Researcher: The target is pyrroline-5-carboxylate reductase from Enterobacteriaceae.

Target sequence: MEKKIGFIGCGNMGKAILGGLIASGQVLPGQIWVYTPSPDKVAALHDQYGINAAQNAQEVAQIADIVFGAVKPGIMVKVLSEISSSLNKDSLVVSIAAGVTLDQLARALGHDRKIIRAMPNTPSLVNAGMTSVTPNALVNAGRYS

Starting antibody Fv: VH: QVQLQESGPGLVKPSETLSLTCTVSGFSVSDKDLHWVRQAPGKGLEWLGVIENPDDVDYNTPFTSRLTISVDTSKNQFSLKLSSVTAADTAVYYCARLLSPDSYHWGQGTLVTVSS VL: EIVLTQSPDFQSVTPKEKVTITCRASQSVITDLHWYQQKPDQSPKLLIKHATKLVSGIPSRFSGSGSGTDFTLTINSLEAEDAATYYCQQDFSDLFTFGQGTKLEIK

The two are predicted to dock like this:
């Protein structure tokens, strides 16, 4: 079974990752679930890319094996705290918000959660991660990026 | 079926607050993004901001200190307030839906003149 | 802020000719670039969404191409009714921007 990929939020970096995944041909649009606080933005992404438009962040958390946290930094901790209980047991969370530390993410999600904090200059991680990602390797790589 | 209609005073004095309302029919203001765009006479389109929900409003950078965009769900209306206006704020003001996969809609626009 | 620069600013065109308008973004917008037509005293009208997708009801003589930073609107056989001002608009950023506009006139 192919990995299911979720986006909670989809700002500039989120759009670049989403577009890159689909353009690479490594991930089908049907494997991707997106929620954004803007109803019109998620509907536009569905129209543009054919991804699954989720009704809320909890739906993304319940479905996805890999969850990209791509909301604005000011609401990231709150959103992740609210969905932490909805996440799959072995899911990986990738934060792409600038200025949200790994400690803040771990407090919101739980210290046993597999978490990666993506830097703005890690587009290669996204492409490689969709074909060869294991949670342990990514967690170790991202803890002290 | 979807309609957007701007309303408000056509003349505003310098230093005062420009206040406009966008009355919406065909959808609930709580379920959709709404944008404000303006166009000075003979000039291009200028995006002012968007309200995605009551707690999530984005403003164009030059306007962050003067512009307020809000929603009134009981009246199914969006509002724009621009404080400390000058003649440079004279424009046709539009409310619009810009990000819609099935449809897009612009109001008819309303001219606001800032003059003594 | 993502700046969109259109070229040309204005163009006088003979009917039936092919017209090309360009829009250059200051940074990549991928395909989040849209084209509008505005006639005098009217609201803008969406022609092309997502760089290349023709909106339902728009004549097939209109087409869009490009991705990243360089985009083109093409009118393959200009009609008199196409005299208008054309704008590109990006929604890649949370801060939307429009190009400065390209005015087409009929010779």
């Amino acid at each position: 079974m192919e990995k299911k990929i979720g986006f909670i939020g989809c700002g500039n970096m989120g759009k670049a990752i989403l577009g890159g995944l689909i353009a690479s041909g490594q991930v089908l649009p049907g494997q991707i679930w997106v929620y954004t606080p803007s109803p019109d933005k998620v509907a536009a992404l569905h129209d543009q890319y054919g991804i699954n438009a989720a009704q809320n962040a909890q739906e993304v958390a319940q479905i996805a094996d890999i969850v990209f946290g791509a909301v604005k930094p000011g609401i990231m901790v709150k959103v992740l705290s609210e969905i932490s209980s909805s996440l799959n047991k072995d899911s990986l969370v990738v934060s792409i918000a600038a200025g949200v530390t790994l400690d803040q993410l771990a407090r919101a999600l739980g210290h046993d959660r597999k978490i990666i904090r993506a830097m703005p200059n890690t587009p290669s991680l996204v492409n490689a991660g969709m074909t060869s990602v294991t949670p342990n390797a990514l967690v170790n790589a991202g803890r002290y990026s | 079926q979807v309609q957007l209609q701007e309303s408000g005073p056509g003349l505003v004095k310098p230093s005062e607050t420009l206040s406009l309302t966008c009355t919406v029919s065909g959808f609930s203001v709580s379920d959709k993004d709404l944008h404000w765009v303006r166009q000075a006479p003979g000039k291009g389109l200028e995006w002012l901001g968007v309200i995605e929900n009551p707690d999530d409003v984005d403003y164009n950078t030059p306007f962050t200190s003067r512009l307020t965009i809000s929603v009134d769900t009981s009246k199914n209306q969006f509002s724009l307030k621009l404080s400390s206006v000058t003649a440079a704020d004279t424009a046709v003001y539009y409310c619009a839906r810009l990000l819609s996969p099935d449809s897009y809609h612009w109001g008819q626009g309303t001219l606001v003149t800032v003059s003594s | 802020e993502i700046v969109l620069t259109q070229s040309p600013d204005f163009q006088s065109v003979t009917p039936k000719e092919k017209v090309t308008i360009t829009c250059r973004a200051s940074q990549s917008v991928i395909t989040d670039l849209h084209w509008y037509q505005q006639k005098p005293d009217q609201s803008p009208k969406l022609l092309i969404k997502h760089a290349t997708k023709l909106v339902s009801g728009i004549p097939s003589r209109f087409s869009g191409s490009g991705s990243g930073t360089d985009f083109t609107l093409t009118i393959n056989s200009l009609e008199a009714e196409d005299a208008a001002t054309y704008y590109c608009q990006q929604d890649f950023s949370d801060l939307f921007t429009f190009g400065q506009g390209t005015k087409l006139e009929i010779k």

Modeller: Every structure and change in binding here comes from a computational model judging predicted interfaces, not from measurement.

Researcher: With each chain numbered sequentially, and H: and L: marking the antibody's heavy and light chains, what does H:D58T in CDR-H2 do?

Modeller: The predicted effect is neutral, so the starting design stays. H:Asp58 forms a salt bridge with target Lys72, whereas the uncharged threonine only grazes it. L:Lys53 also loses its hydrogen bond to the backbone of target Asp47. The bridge appears dispensable, perhaps because H:Asp56 can pair with the same lysine.

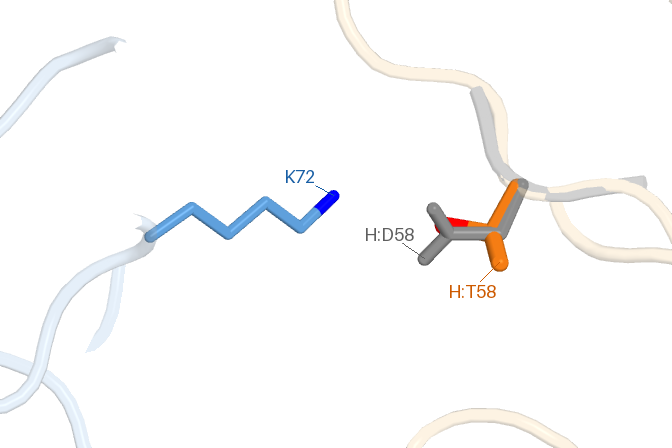
H:D58T beside target Lys72, with the old side chain in gray, the new one in orange and the target in blue. Here and below, any dashes link polar atoms that lie close in one sampled model; a bond that most other predictions lack is treated as absent in the text.

Researcher: What about H:E52M, in the same loop?

Modeller: The modelled interface improves, making this the best design so far. H:Glu52 rests against target Ser38, while methionine reaches both Pro37 and Ser38. A flexible, nonpolar side chain may suit the proline ring, but other contacts shift too. H:Leu99 settles against target Ala44, while L:Lys49, L:His50 and L:Lys53 lose contacts with target Asp47 and Gln48, so the source of the gain is uncertain.

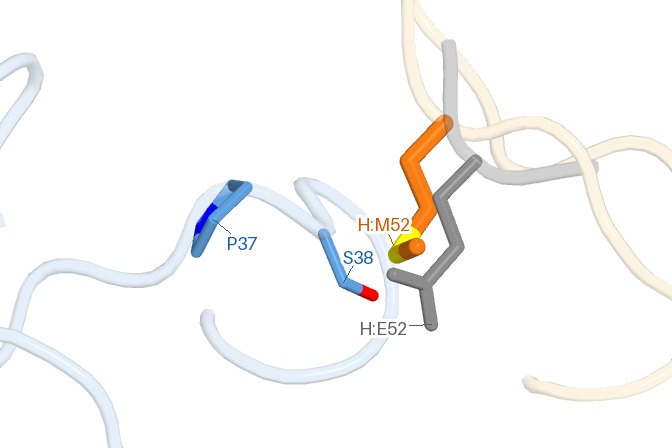
H:E52M with target Pro37 and Ser38.

Researcher: Keeping that methionine, what happens with L:D32S in CDR-L1?

Modeller: This is a better predicted binder, and the serine is carried forward. L:Asp32 has a salt bridge to target Lys15; L:Ser32 instead hydrogen-bonds to target Gln48. Nearby, L:Lys49 regains its salt bridge to target Asp47, and L:His50 hydrogen-bonds to that same residue. H:Asp56 pairs with target Lys72, although H:Asp33 and H:Leu99 lose some packing. A small, neutral hydroxyl group plausibly lets the light chain sit more comfortably near the target's acidic Asp47.

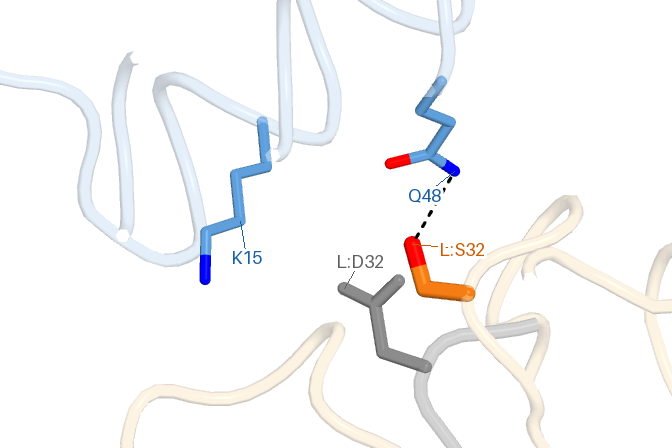
L:D32S with target Lys15 and Gln48.

Researcher: How does L:S93T in CDR-L3 fare?

Modeller: Predicted binding is essentially unchanged, and the substitution is not kept. L:Ser93 only brushes target Asn12. Threonine, with its extra methyl group, packs against that residue, and so does the neighbouring L:Asp94, but the added contact brings no evident benefit.

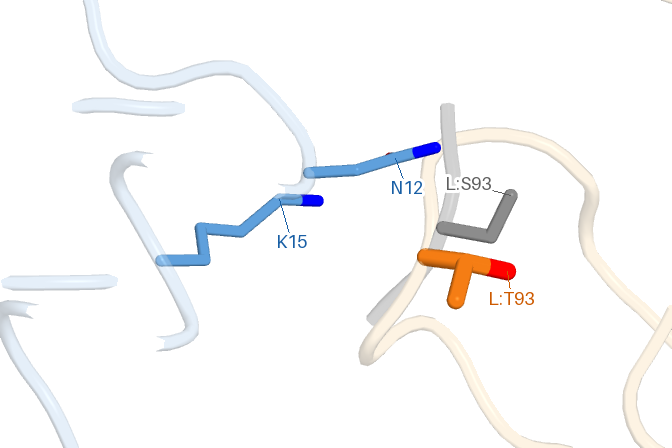
L:S93T near target Asn12 and Lys15.

Researcher: Suppose L:S93T comes together with L:D94G and, in CDR-H3, H:R97F.

Modeller: The modelled interaction gets much weaker. H:Arg97 forms a salt bridge with target Asp40, and phenylalanine finds no lasting contact in its place. L:Gly94 keeps the backbone hydrogen bond to target Asn12 but loses the aspartate's salt bridge to target Lys41, while L:Thr93 hardly meets Asn12. Losing the charged partners of adjacent target residues is a likely cause, though this design cannot separate their contributions.

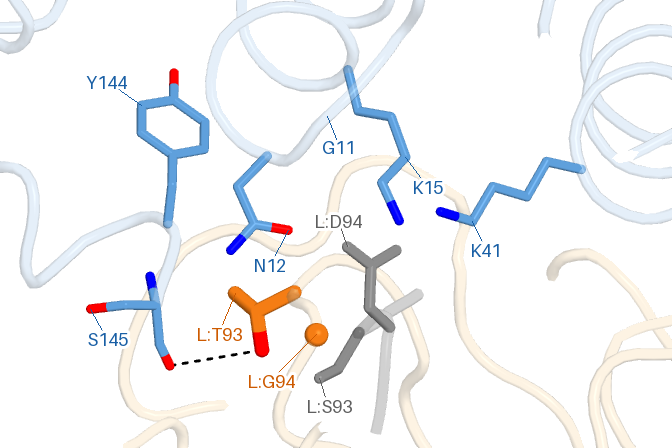
L:D94G and L:S93T among target residues including Asn12, Lys15 and Lys41.

Researcher: And H:K32R in CDR-H1?

Modeller: It makes no appreciable difference to the prediction, so lysine stays. Both side chains lie against target Asp40. Each is long and positively charged, and arginine's broader tip adds no new interaction.

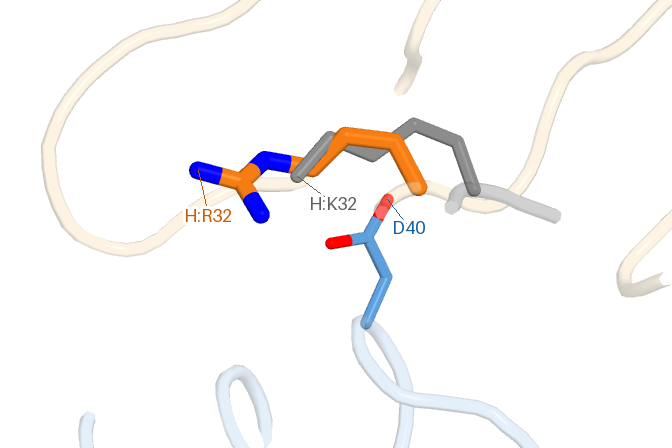
H:K32R next to target Asp40.

Researcher: What does H:D33P do, one position along?

Modeller: The predicted effect is strongly negative. H:Asp33 hydrogen-bonds to target Ser38, makes a backbone hydrogen bond with target Asp40 and packs against it, despite their like charges. With proline, the antibody cannot be placed reliably on the target, so there are no new contacts to interpret. Proline lacks both a backbone amide hydrogen and a polar side chain, and it restricts loop shape; any of these could disrupt the arrangement.

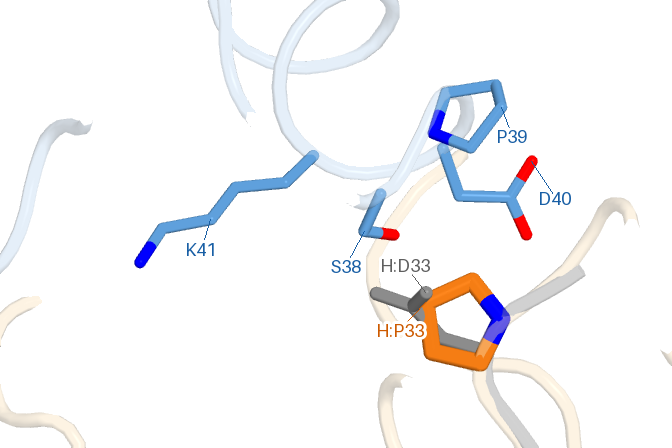
H:D33P with target Ser38, Pro39, Asp40 and Lys41.

Researcher: How about H:D31I in CDR-H1, combined with H:M52L and with L:K53L in CDR-L2?

Modeller: That design is a far poorer predicted binder. Beforehand, H:Asp31 skims target Pro39, H:Met52 leans on target Ser38, and L:Lys53 hydrogen-bonds to the backbone of target Asp47. Afterwards, no trustworthy bound arrangement emerges. A leucine side chain cannot donate lysine's hydrogen bond, but the decline cannot be assigned to any one substitution.

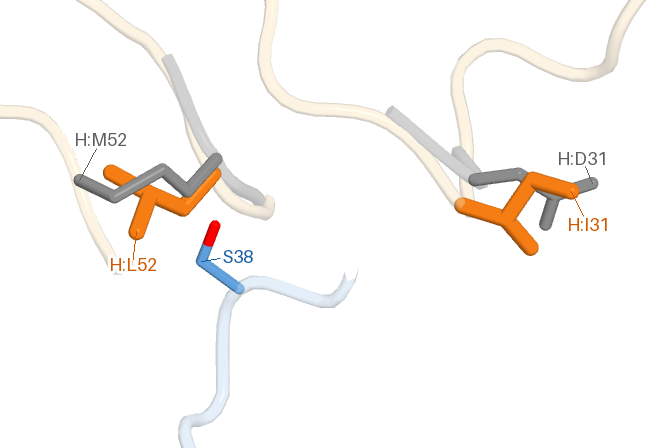
H:M52L and H:D31I with target Ser38.

Researcher: What comes of H:R97N and L:K53P together with L:D91R in CDR-L3?

Modeller: The modelled interface deteriorates. H:Asn97 still reaches target Asp40, but through a hydrogen bond in place of arginine's salt bridge. L:Pro53 loses the lysine's bond to the backbone of target Asp47. L:Arg91 preserves the backbone hydrogen bond to target Lys15, though it brings a positive charge near that lysine. Each change could contribute, and new packing between H:Leu99 and target Ala44 does not compensate.

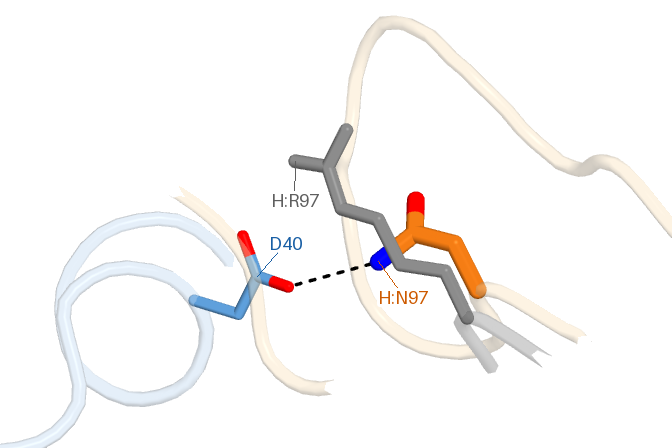
H:R97N beside target Asp40.

Researcher: And H:D31N and H:D33T, with L:F92L in CDR-L3?

Modeller: Predicted binding becomes much weaker. The complex is too uncertain to show what the new residues touch. In the best design so far, H:Asp31 is marginal, H:Asp33 bonds to target Ser38 and Asp40, and L:Phe92 lies against target Lys15 and Ala16. The proline result makes the loss of H:Asp33 a suspect, but this combination does not isolate it.

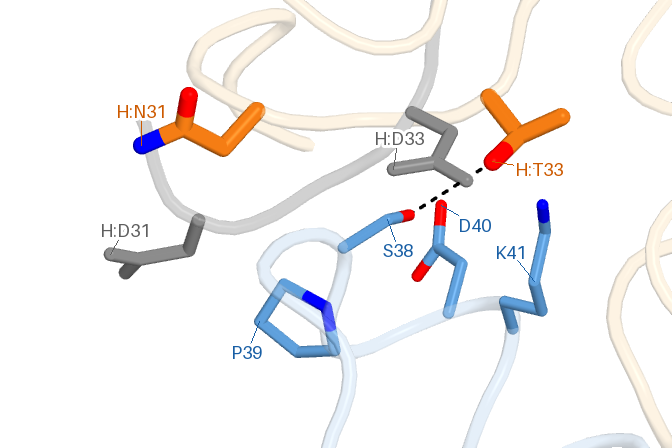
H:D33T and H:D31N with target Ser38, Pro39, Asp40 and Lys41.

Researcher: What does L:F92V do alone?

Modeller: It has a large negative predicted effect. Besides covering target Lys15 and Ala16, L:Phe92 makes a backbone hydrogen bond to Lys15. The valine design has no dependable placement on the target. Its short side chain, branched close to the backbone, may be unable to reach the helix surface that the ring covers.

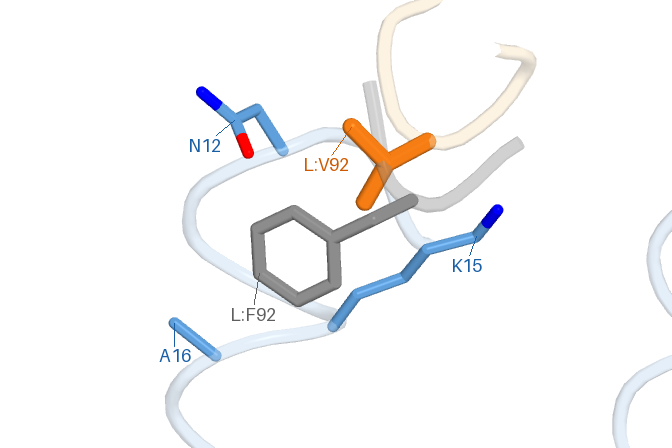
L:F92V with target Asn12, Lys15 and Ala16.

Researcher: And L:F92H?

Modeller: The modelled interface deteriorates sharply. Histidine retains the backbone hydrogen bond to target Lys15 but loses phenylalanine's packing against Lys15 and Ala16. A ring alone seems insufficient: this smaller, more polar one is probably a poor match for alanine's methyl group and lysine's hydrocarbon stem.

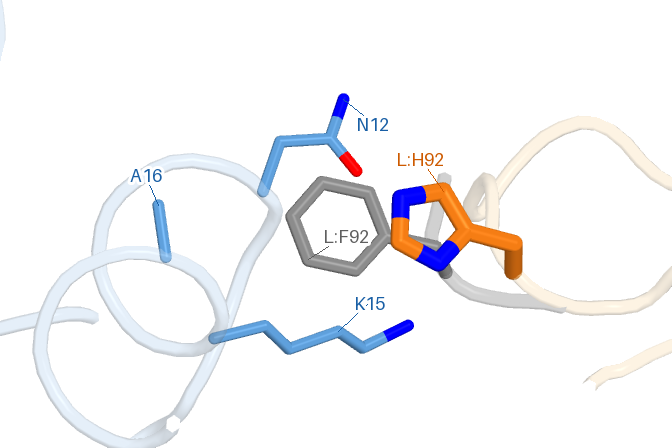
L:F92H beside target Asn12, Lys15 and Ala16.

Researcher: How does L:F92N compare with the best design so far?

Modeller: It is a much poorer predicted binder, so phenylalanine stays. Again the backbone bond to target Lys15 survives while the packing disappears, and extra contact between H:Asp33 and target Ser38 does not make up for it. This suggests that the position needs nonpolar surface as well as its backbone bond.

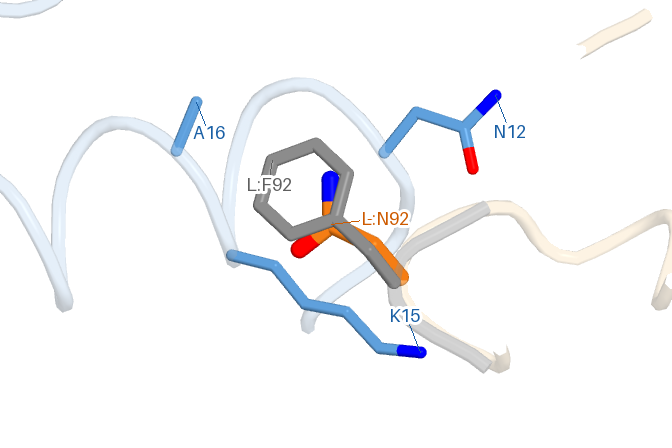
L:F92N near target Asn12, Lys15 and Ala16.

Researcher: What happens with H:D31N and H:K32S, plus H:S100T in CDR-H3?

Modeller: The modelled interaction gets stronger, and all three enter the best design so far. H:Asn31 lightly touches target Asp40 as well as Pro39. H:Ser32 only grazes Asp40, where lysine packs against it, and H:Thr100 just reaches Asp40, where serine has no stable contact. Elsewhere, L:Lys53 gains a hydrogen bond to the backbone of target Gln48, and H:Met52 eases away from target Ser38. These small shifts do not clearly explain the gain, and no single substitution can take the credit.

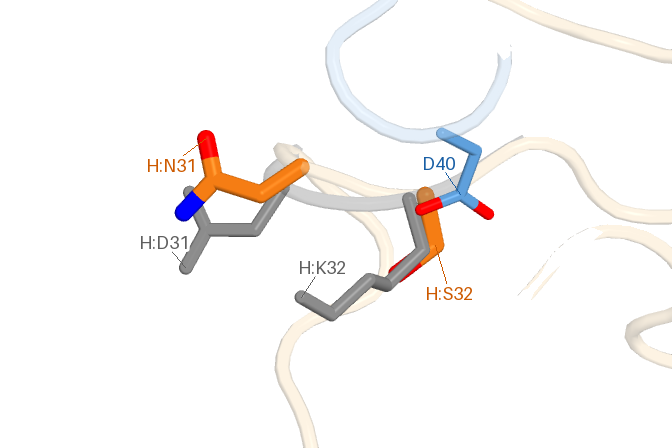
H:D31N and H:K32S with target Asp40.

Researcher: On that background, what about H:L99T in CDR-H3?

Modeller: The predicted effect is negligible, and leucine is retained. Either residue makes only glancing contact with target Asp40 and Ala44, so a smaller, more polar side chain probably has little packing to lose.

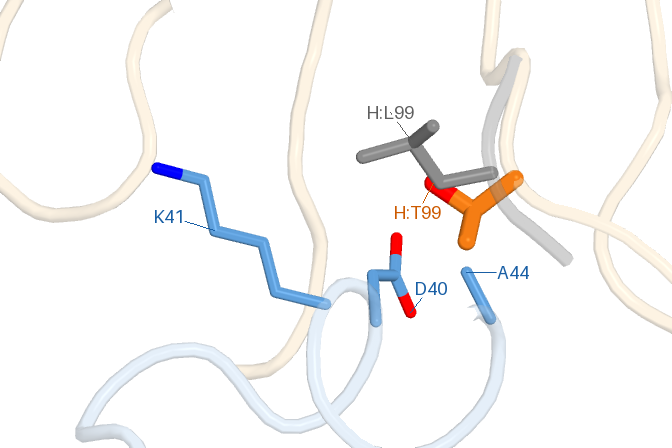
L99T on the heavy chain, with target Asp40, Lys41 and Ala44.

Researcher: What does H:M52E do, restoring the starting residue?

Modeller: The modelled interaction stays about as strong, so methionine remains. By now H:Met52 only skims target Ser38 and Lys41, whereas glutamate forms a salt bridge with Lys41. Methionine's earlier advantage thus seems to depend on the surrounding residues, and a new charge pair does not necessarily improve a design.

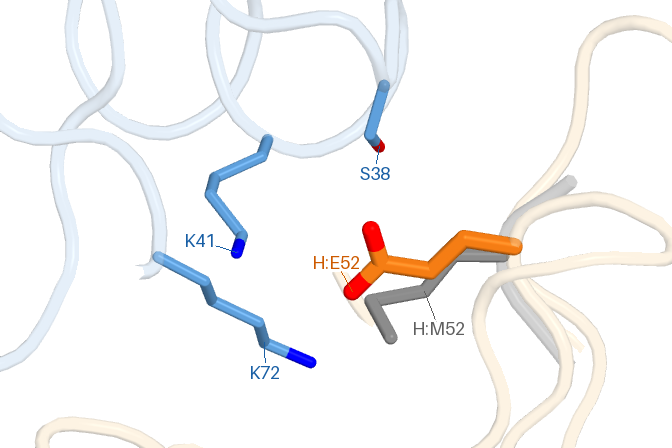
H:M52E with target Ser38, Lys41 and Lys72.

Researcher: And L:F92L on its own?

Modeller: This is a comparable predicted binder, and it is not carried forward. Here L:Phe92 packs against target Asn12 and Lys15. Leucine keeps the packing and backbone hydrogen bond with Lys15, and L:Asp94 gains a salt bridge to that lysine. Longer than valine and less polar than histidine or asparagine, leucine apparently supplies enough hydrophobic reach without a ring. That adds suspicion to H:D33T in the earlier combination, although the background differs.

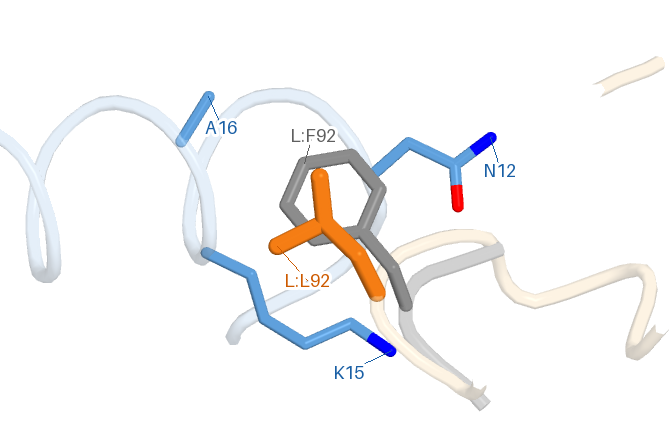
L:F92L with target Asn12, Lys15 and Ala16.

Researcher: Which design is best overall?

Modeller: The one carrying H:D31N, H:K32S, H:E52M, H:S100T and L:D32S. It is a far better predicted binder than the start, and its interface is modelled with confidence.

Its sequence: VH: QVQLQESGPGLVKPSETLSLTCTVSGFSVSNSDLHWVRQAPGKGLEWLGVIMNPDDVDYNTPFTSRLTISVDTSKNQFSLKLSSVTAADTAVYYCARLLTPDSYHWGQGTLVTVSS VL: EIVLTQSPDFQSVTPKEKVTITCRASQSVITSLHWYQQKPDQSPKLLIKHATKLVSGIPSRFSGSGSGTDFTLTINSLEAEDAATYYCQQDFSDLFTFGQGTKLEIK

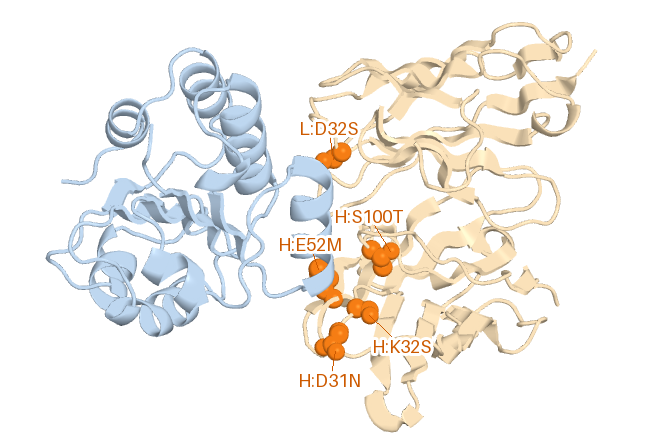
The whole final complex, with the target in pale blue, the antibody in pale orange and the side chains that differ from the start as orange spheres.

Researcher: What does this target want from a binder?

Modeller: The predictions favor polar and charged partners around target Ser38, Asp40 and Lys41: H:Asp33 for hydrogen bonds, positive H:Arg97 opposite Asp40, and negative L:Asp94 opposite Lys41. The evidence for the last two comes from combined substitutions. Against target Lys15, they favor a sizeable hydrophobic side chain, L:Phe92 or, in the final background, leucine.

Around target Asp47 and Gln48, the preferred design uses small, neutral L:Ser32, alongside hydrogen bonds from L:Thr31, L:His50 and L:Lys53 and a salt bridge from framework residue L:Lys49. At the fringe of target Asp40, the neutral polar residues H:Asn31, H:Ser32 and H:Thr100 are favored as a set. There is some latitude at H:Met52, H:Asp58, H:Leu99 and L:Ser93.

The predictions argue against proline in place of H:Asp33, short or polar replacements for L:Phe92, and removing the salt bridges to target Asp40 and Lys41 together.